Student: The target is a DUF6314 domain-containing protein from Gammaproteobacteria, possibly just one domain of it: MEFTSHSGPASQCAWSGQGRGSVTTEPFADGVKFHERGHFRPSGSKREIAFTNTYRWEFVSGGLRLFHERRGAEHAVWLFDLEETPGGDWLARHAHQCGEDRYTARLTPSATGFELRWRIDGPRKDEHLHYRYAQQ

The starting minibinder is: MVDESQLTPKQRRRYRFGRTFLKKFSEEEILRIVLEGEGMSDEEFKEFMEELAEEKGVSLIRIRFFIIIWRLIN

Computed backbone of the complex, before any changes:
């Protein structure tokens, strides 16, 4: 997987840059966990920062729900729900509110995986993320 | 009885994914999907899986997400 992030002018902590890494999938009855690990290079830096993330995709009525597991399932954060459109993309048509932060997203299937574009808007956040998941 | 030791690592991951994700399908049906699906184009595989979902009463949402993850498994 690869990703880019861009922090807008409203962000208090800018994390613009590019990441890459690998994903291990862990399926369960009602979804799949993505165990991600890799390196992130902040914009304007020659250094890379190691990272790990766990994302949990779950079926819900009419769509998919995405969680970010920070320190295990007990501290998971619900990010957004996606519904499939007639064109084959999946959209978070209504922004999901998490505290003061608003999440929107689009999932685009491809022949080798999918892309996920999502945005976090809040009083101290303006983050744009573009993930590309592909078979390696 | 399916013998997983005869599967490649990729086939085995897909088989286990199918067994976990498509519980209404038998072991033999999951194996068929793994082995026959390898030779299919993306459109052929989608049509194949959606027909099977209809026969088994599995939601199209579940099958379409299954196909998305299937393409990612290495």
């Amino acid at each position: 997987m690869e990703f880019t992030s861009h922090s807008g002018p409203a962000s208090q902590c800018a994390w613009s840059g590019q990441g890459r890494g690998s994903v291990t999938t862990e399926p369960f009855a009602d979804g799949v966990k993505f165990h991600e690990r890799g390196h992130f290079r902040p914009s304007g830096s020659k250094r890379e920062i190691a990272f790990t993330n766990t994302y949990r995709w779950e079926f819900v009525s009419g769509g998919l729900r995405l969680f970010h597991e920070r320190r295990g399932a007990e501290h998971a954060v619900w990010l957004f729900d996606l519904e499939e459109t007639p064109g084959g993309d999946w959209l978070a048509r209504h922004a999901h509110q998490c505290g003061e932060d608003r999440y929107t997203a689009r999932l685009t299937p491809s022949a080798t995986g999918f892309e996920l574009r999502w945005r976090i808007d809040g009083p101290r956040k303006d983050e744009h993320l573009h993930y590309r998941y592909a078979q390696q | 009885m399916v013998d997983e030791s005869q599967l490649t690592p990729k086939q085995r991951r897909r088989y286990r994914f199918g067994r976990t994700f498509l519980k209404k399908f038998s072991e033999e049906e999951i194996l068929r999907i793994v082995l026959e699906g390898e030779g299919m184009s993306d459109e052929e595989f989608k049509e194949f899986m959606e027909e099977l979902a209809e026969e088994k009463g599995v939601s199209l949402i579940r099958i379409r997400f299954f196909i998305i993850i299937w393409r990612l498994i290495n």

Where do they meet?

Tutor: The binder's fourth helix lies on a largely hydrophobic surface that includes target V32, F34, W57, F59, W90 and F114, with target D30 and E84 offering salt bridges. Its first helix touches target P27 and F28. All structures and outcomes here are computational predictions, not laboratory measurements.

Student: What does I68M/L72I do? In the fourth helix, I68 touches target W90, P109 and F114, and L72 touches target F34, Y133 and A134.

Tutor: The pair is predicted to be beneficial and becomes the running best. I72 keeps the same partners, while M68 adds target L107. Flexible methionine may reach further into this hydrophobic patch, but neither mutation can be credited alone.

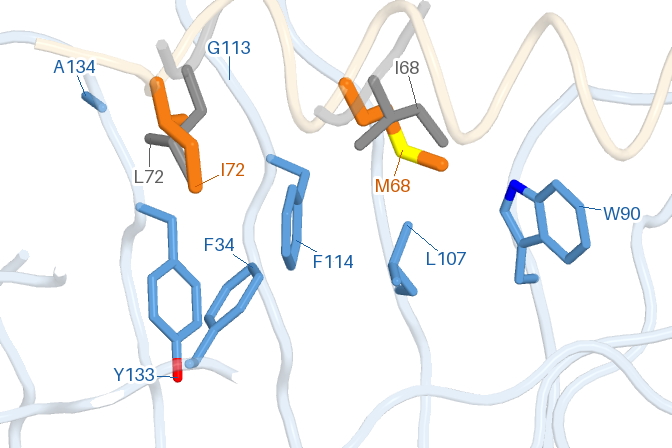
I68M/L72I near target F34, W90, L107, F114 and Y133, with old side chains gray, new ones orange and target residues blue. These views use one predicted model apiece and draw its polar contacts as dashes; only those that persist from model to model count as bonds in the text.

Student: And T20Y? In the first helix, T20 rests against target P27 and F28.

Tutor: This mutant is predicted to bind more weakly. Tyrosine hydrogen-bonds to the backbone of target A29, but binder R62 loses its own bond there. The ring may be too bulky for this spot.

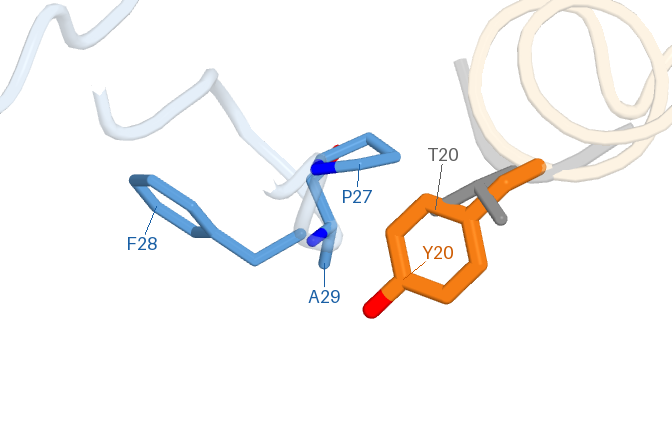
T20Y beside target P27, F28 and A29.

Student: What about T20A, at that same contact?

Tutor: It is computed to be favorable and joins the running best. Alanine touches only target P27, binder F21 shifts from target G31 to V32, and binder R62 loses its salt bridge to target D30. A small, helix-friendly residue probably lets the helix settle better.

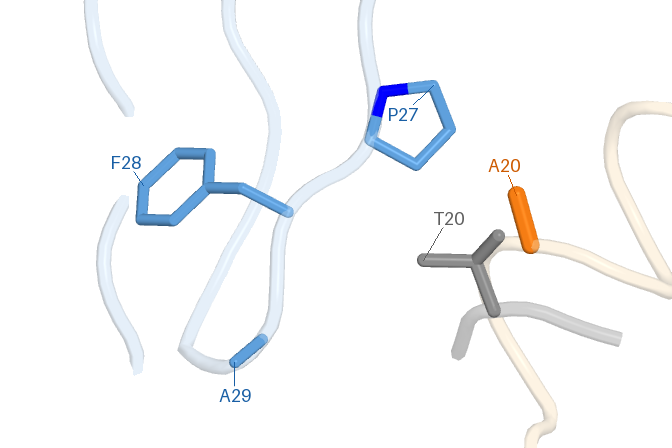
T20A with target P27, F28 and A29.

Student: K10, also in the first helix, only grazes target Q135. How does K10R fare?

Tutor: It is predicted to be neutral and is not kept. Arginine hydrogen-bonds to target Q135, but such a peripheral bond may be worth little against competing water.

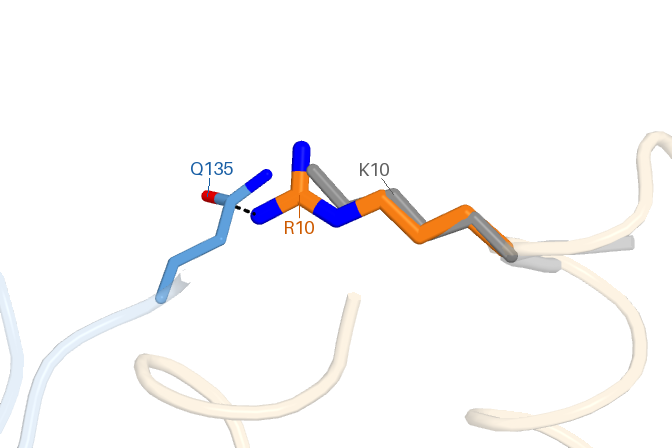
K10R near target Q135.

Student: Binder F65 sits in the fourth helix against target V32, W57, F59 and L64. What happens with F65W?

Tutor: The mutation is predicted to be deleterious. Tryptophan retains target W57 and L64 but loses V32 and F59, and neighboring contacts rearrange. The larger ring probably fits this hydrophobic space less well.

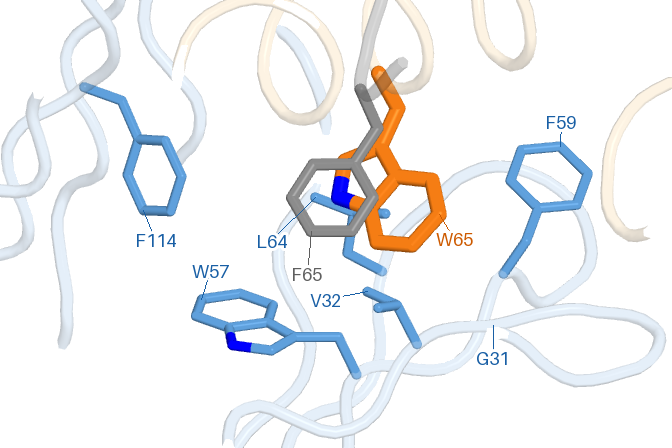
F65W among target V32, W57, F59 and L64.

Student: How about I61Q? In the same helix, I61 lies against target F59, G62, G63 and W90.

Tutor: This mutant is predicted to bind more tightly and is the new running best. Glutamine still touches target F59 and W90, and adds a hydrogen bond to target E84. A donor seems to suit this spot, where hydrophobic surface meets a carboxylate.

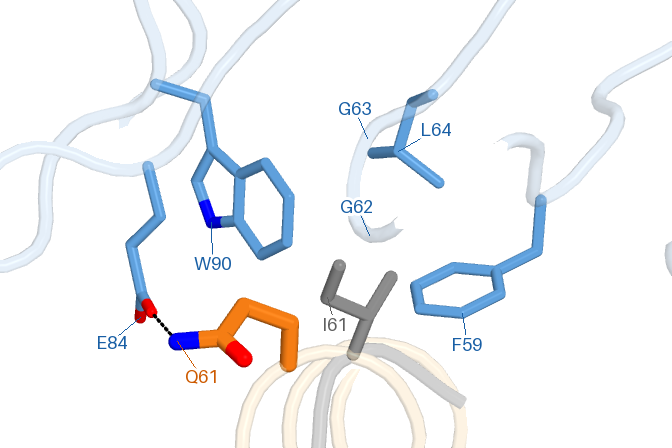
I61Q with target F59, E84 and W90.

Student: Binder R71 hydrogen-bonds to the backbone of target S110 and touches target A111, T112 and G113. What does R71L change?

Tutor: The predicted effect is neutral, so arginine stays. Leucine keeps target T112 and G113 but gives up the hydrogen bond and A111, suggesting that those contacts are dispensable.

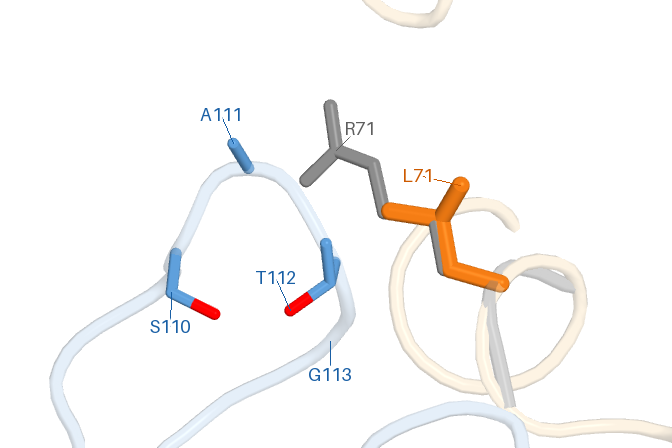
R71L beside target S110, A111, T112 and G113.

Student: I73, just past the fourth helix, makes only faint contact with target T25 and Q135. And I73L?

Tutor: It is predicted to be strongly deleterious. Leucine rests against target T25, while binder Q61 loses its bond to target E84 and binder R71 leaves target T112. The whole helix may shift, though the local contacts don't explain so large an effect.

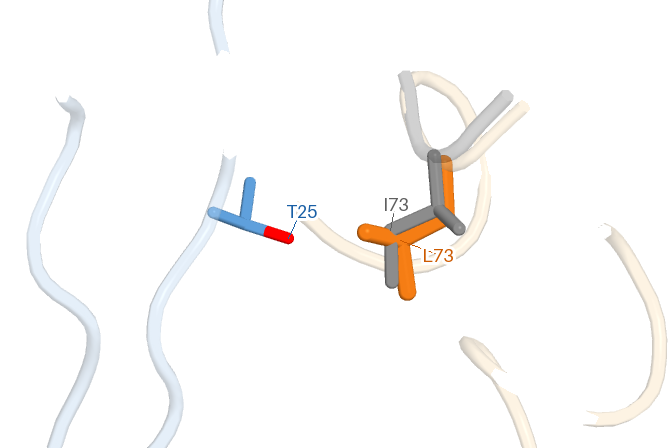
I73L next to target T25.

Student: What about Q61L? Binder Q61 touches target F59 and W90 and hydrogen-bonds to target E84.

Tutor: That mutant is predicted to bind much more weakly. Leucine contacts target F59, G63 and W90 but cannot hydrogen-bond to the carboxylate, which is the likely cost. The binder also loses contacts with target F28, A29 and D30.

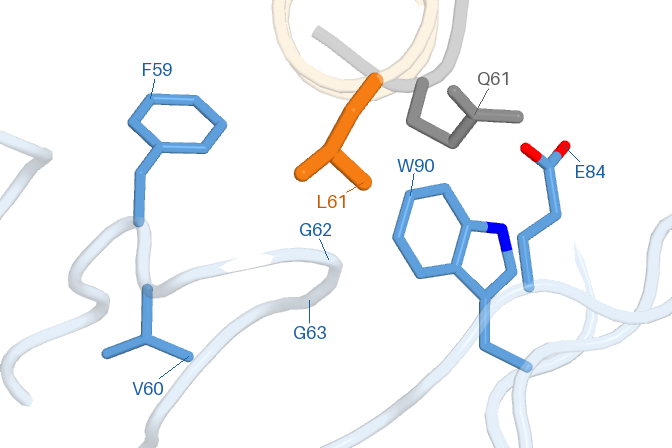
Q61L with target F59, G63, E84 and W90.

Student: D42, in the third helix, leans on target A111. What comes of D42A?

Tutor: It is predicted to be neutral and is not carried forward. Alanine still touches target A111, so the negative charge appears unnecessary.

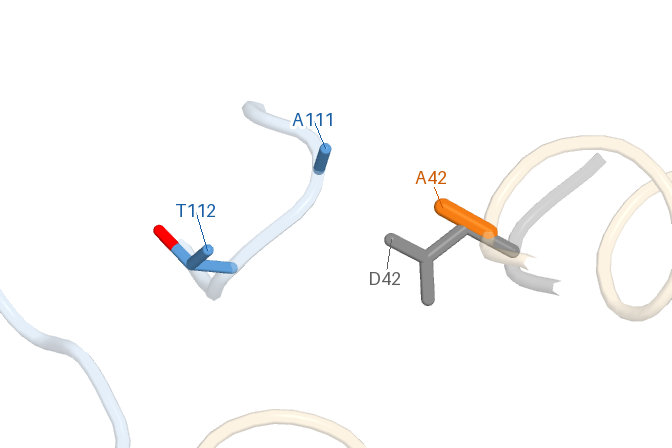
D42A near target A111 and T112.

Student: And I73Y, where isoleucine just brushes target T25 and Q135?

Tutor: It is computed to be unfavorable. Tyrosine touches and hydrogen-bonds to target T25, but binder I72 loses target A134 and, as with I73L, binder Q61 loses its bond to target E84. Engaging that threonine may disturb the helix's more useful contacts.

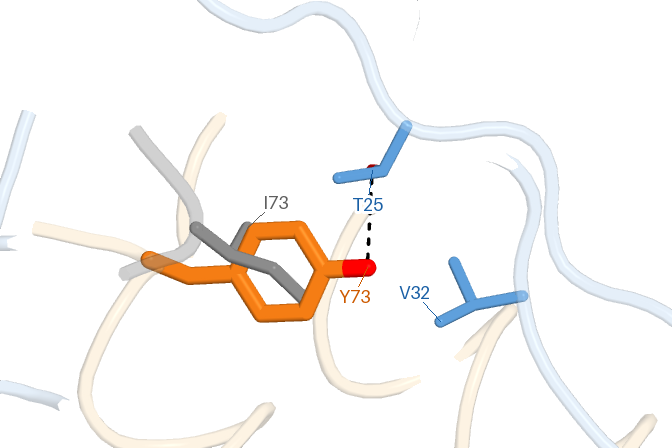
I73Y with target T25 and V32.

Student: What about K10R/R71L together? Binder K10 skims target Q135, and binder R71 lies along target S110 through G113.

Tutor: The combination is predicted to be neutral and is set aside. R10 rests against target Q135, and L71 against target T112 and G113. As with each mutation alone, the altered contacts seem to matter little.

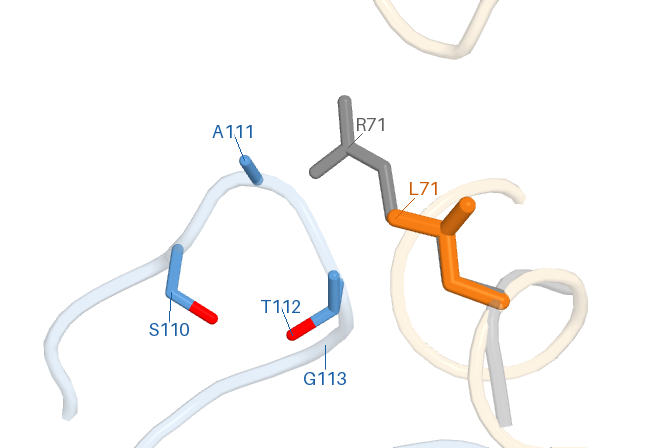
R71L, from the double mutant, beside target S110 through G113.

Student: How does Q61S do, replacing the glutamine that meets target F59, E84 and W90?

Tutor: Predicted binding is about the same, so glutamine remains. Serine loses target W90 but still touches target F59 and hydrogen-bonds to target E84. Set beside isoleucine and leucine, this suggests that the bond matters more than side-chain size.

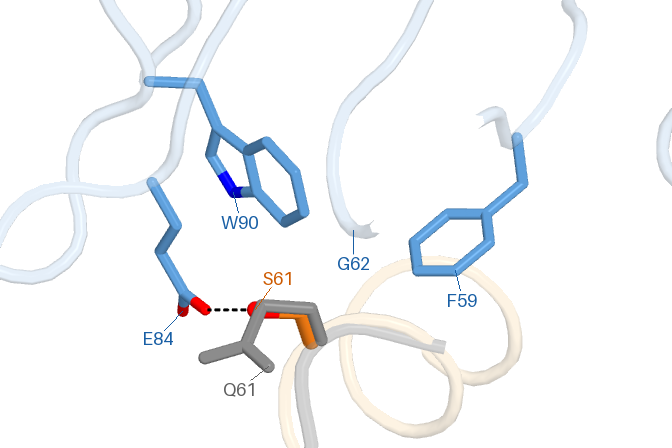
Q61S with target F59, E84 and W90.

Student: Binder R64 forms a salt bridge with target E84, and binder I73 lies at the fringe of target T25 and Q135. What does R64L/I73V do?

Tutor: The pair is computed to be strongly unfavorable. Binder L64 hardly reaches target E84 or W90, and V73 has only the faint contacts that isoleucine had. Losing the salt bridge is a plausible cause, but position 73 is sensitive too, so the effects can't be separated.

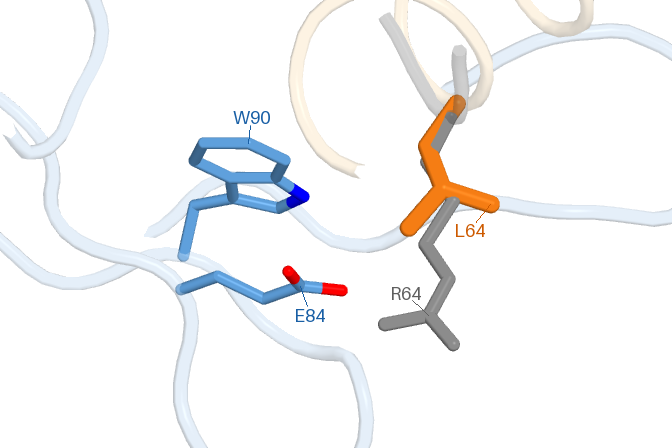
R64L, from the double mutant, near target E84 and W90.

Student: And D42L, at the aspartate beside target A111?

Tutor: This mutant is predicted to bind more weakly. Leucine keeps that contact, but binder R71 loses target S110 and A111, and binder F65 loses target V32. Since alanine is tolerated, crowding is possible. The lost arginine contacts explain little alone, because R71L also gives them up.

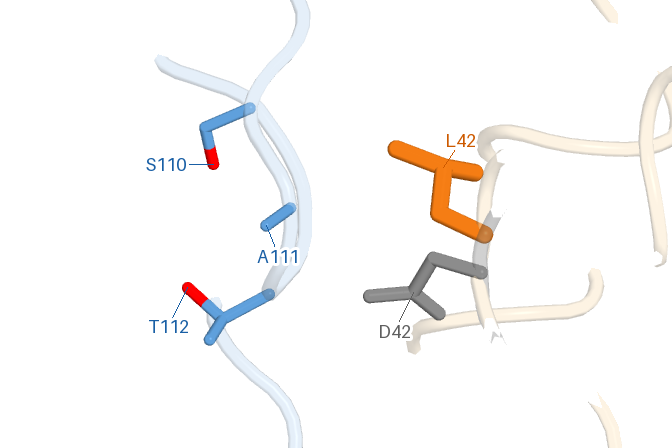
D42L beside target S110, A111 and T112.

Student: What does a repeat of K10R show, with lysine still only grazing target Q135?

Tutor: It is again predicted to be neutral, and lysine stays. Arginine now touches target Q135 without a hydrogen bond, while binder N74 bonds to the backbone of target Q136. These fringe contacts look changeable and of little consequence.

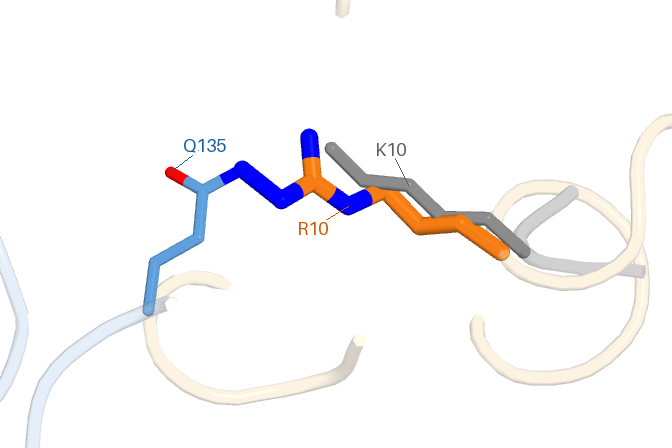
K10R alongside target Q135.

Student: What about S59A/Q61M? Binder S59, in a loop, scarcely touches target F59, while binder Q61 contacts target F59 and W90 and bonds to target E84.

Tutor: The pair is predicted to be deleterious. Binder A59 makes no lasting target contact, and M61 touches target F59, G63 and W90 without the hydrogen bond. That fits the other hydrophobic residues at position 61, although S59A may contribute.

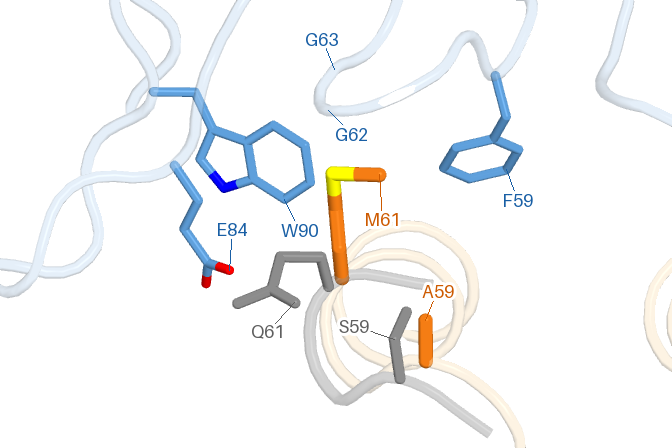
S59A/Q61M near target F59, G63, E84 and W90.

Student: Which design is best overall?

Tutor: The one carrying T20A/I61Q/I68M/L72I. It is predicted to bind much more tightly than the starting design, with a confidently modelled interface. Its sequence is: MVDESQLTPKQRRRYRFGRAFLKKFSEEEILRIVLEGEGMSDEEFKEFMEELAEEKGVSLQRIRFFIMIWRIIN

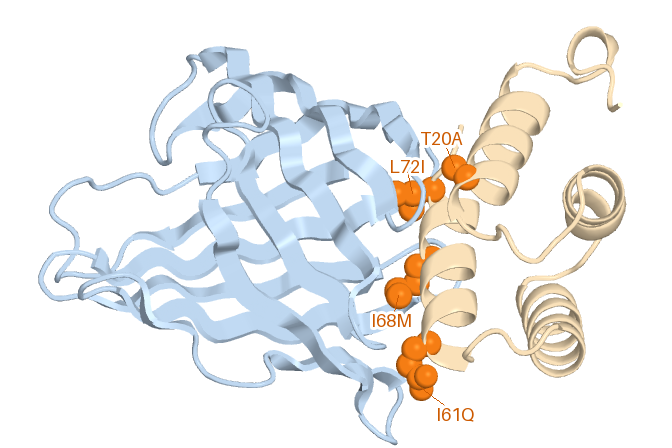
The whole final complex, with the target pale blue, the binder pale orange and side chains that differ from the start as orange spheres.

Student: So what does this target want from a binder?

Tutor: The predictions favor a helix with a hydrophobic face and a polar edge. Binder F65 lies against target V32, W57 and L64, and binder M68 against target W90, L107, P109 and F114. Binder I69 and I72 flank target F34. At the edge, they favor a hydrogen-bond donor at binder position 61, glutamine or serine, for target E84, and probably keeping binder R64 for its salt bridge there.

Elsewhere on the binder, they favor small alanine at 20 and keeping isoleucine at 73, while positions 10 and 71 tolerate the substitutions tried. They disfavor hydrophobic residues at 61, tyrosine at 20, leucine at 42, tryptophan at 65, and leucine or tyrosine at 73, even when these add a local contact.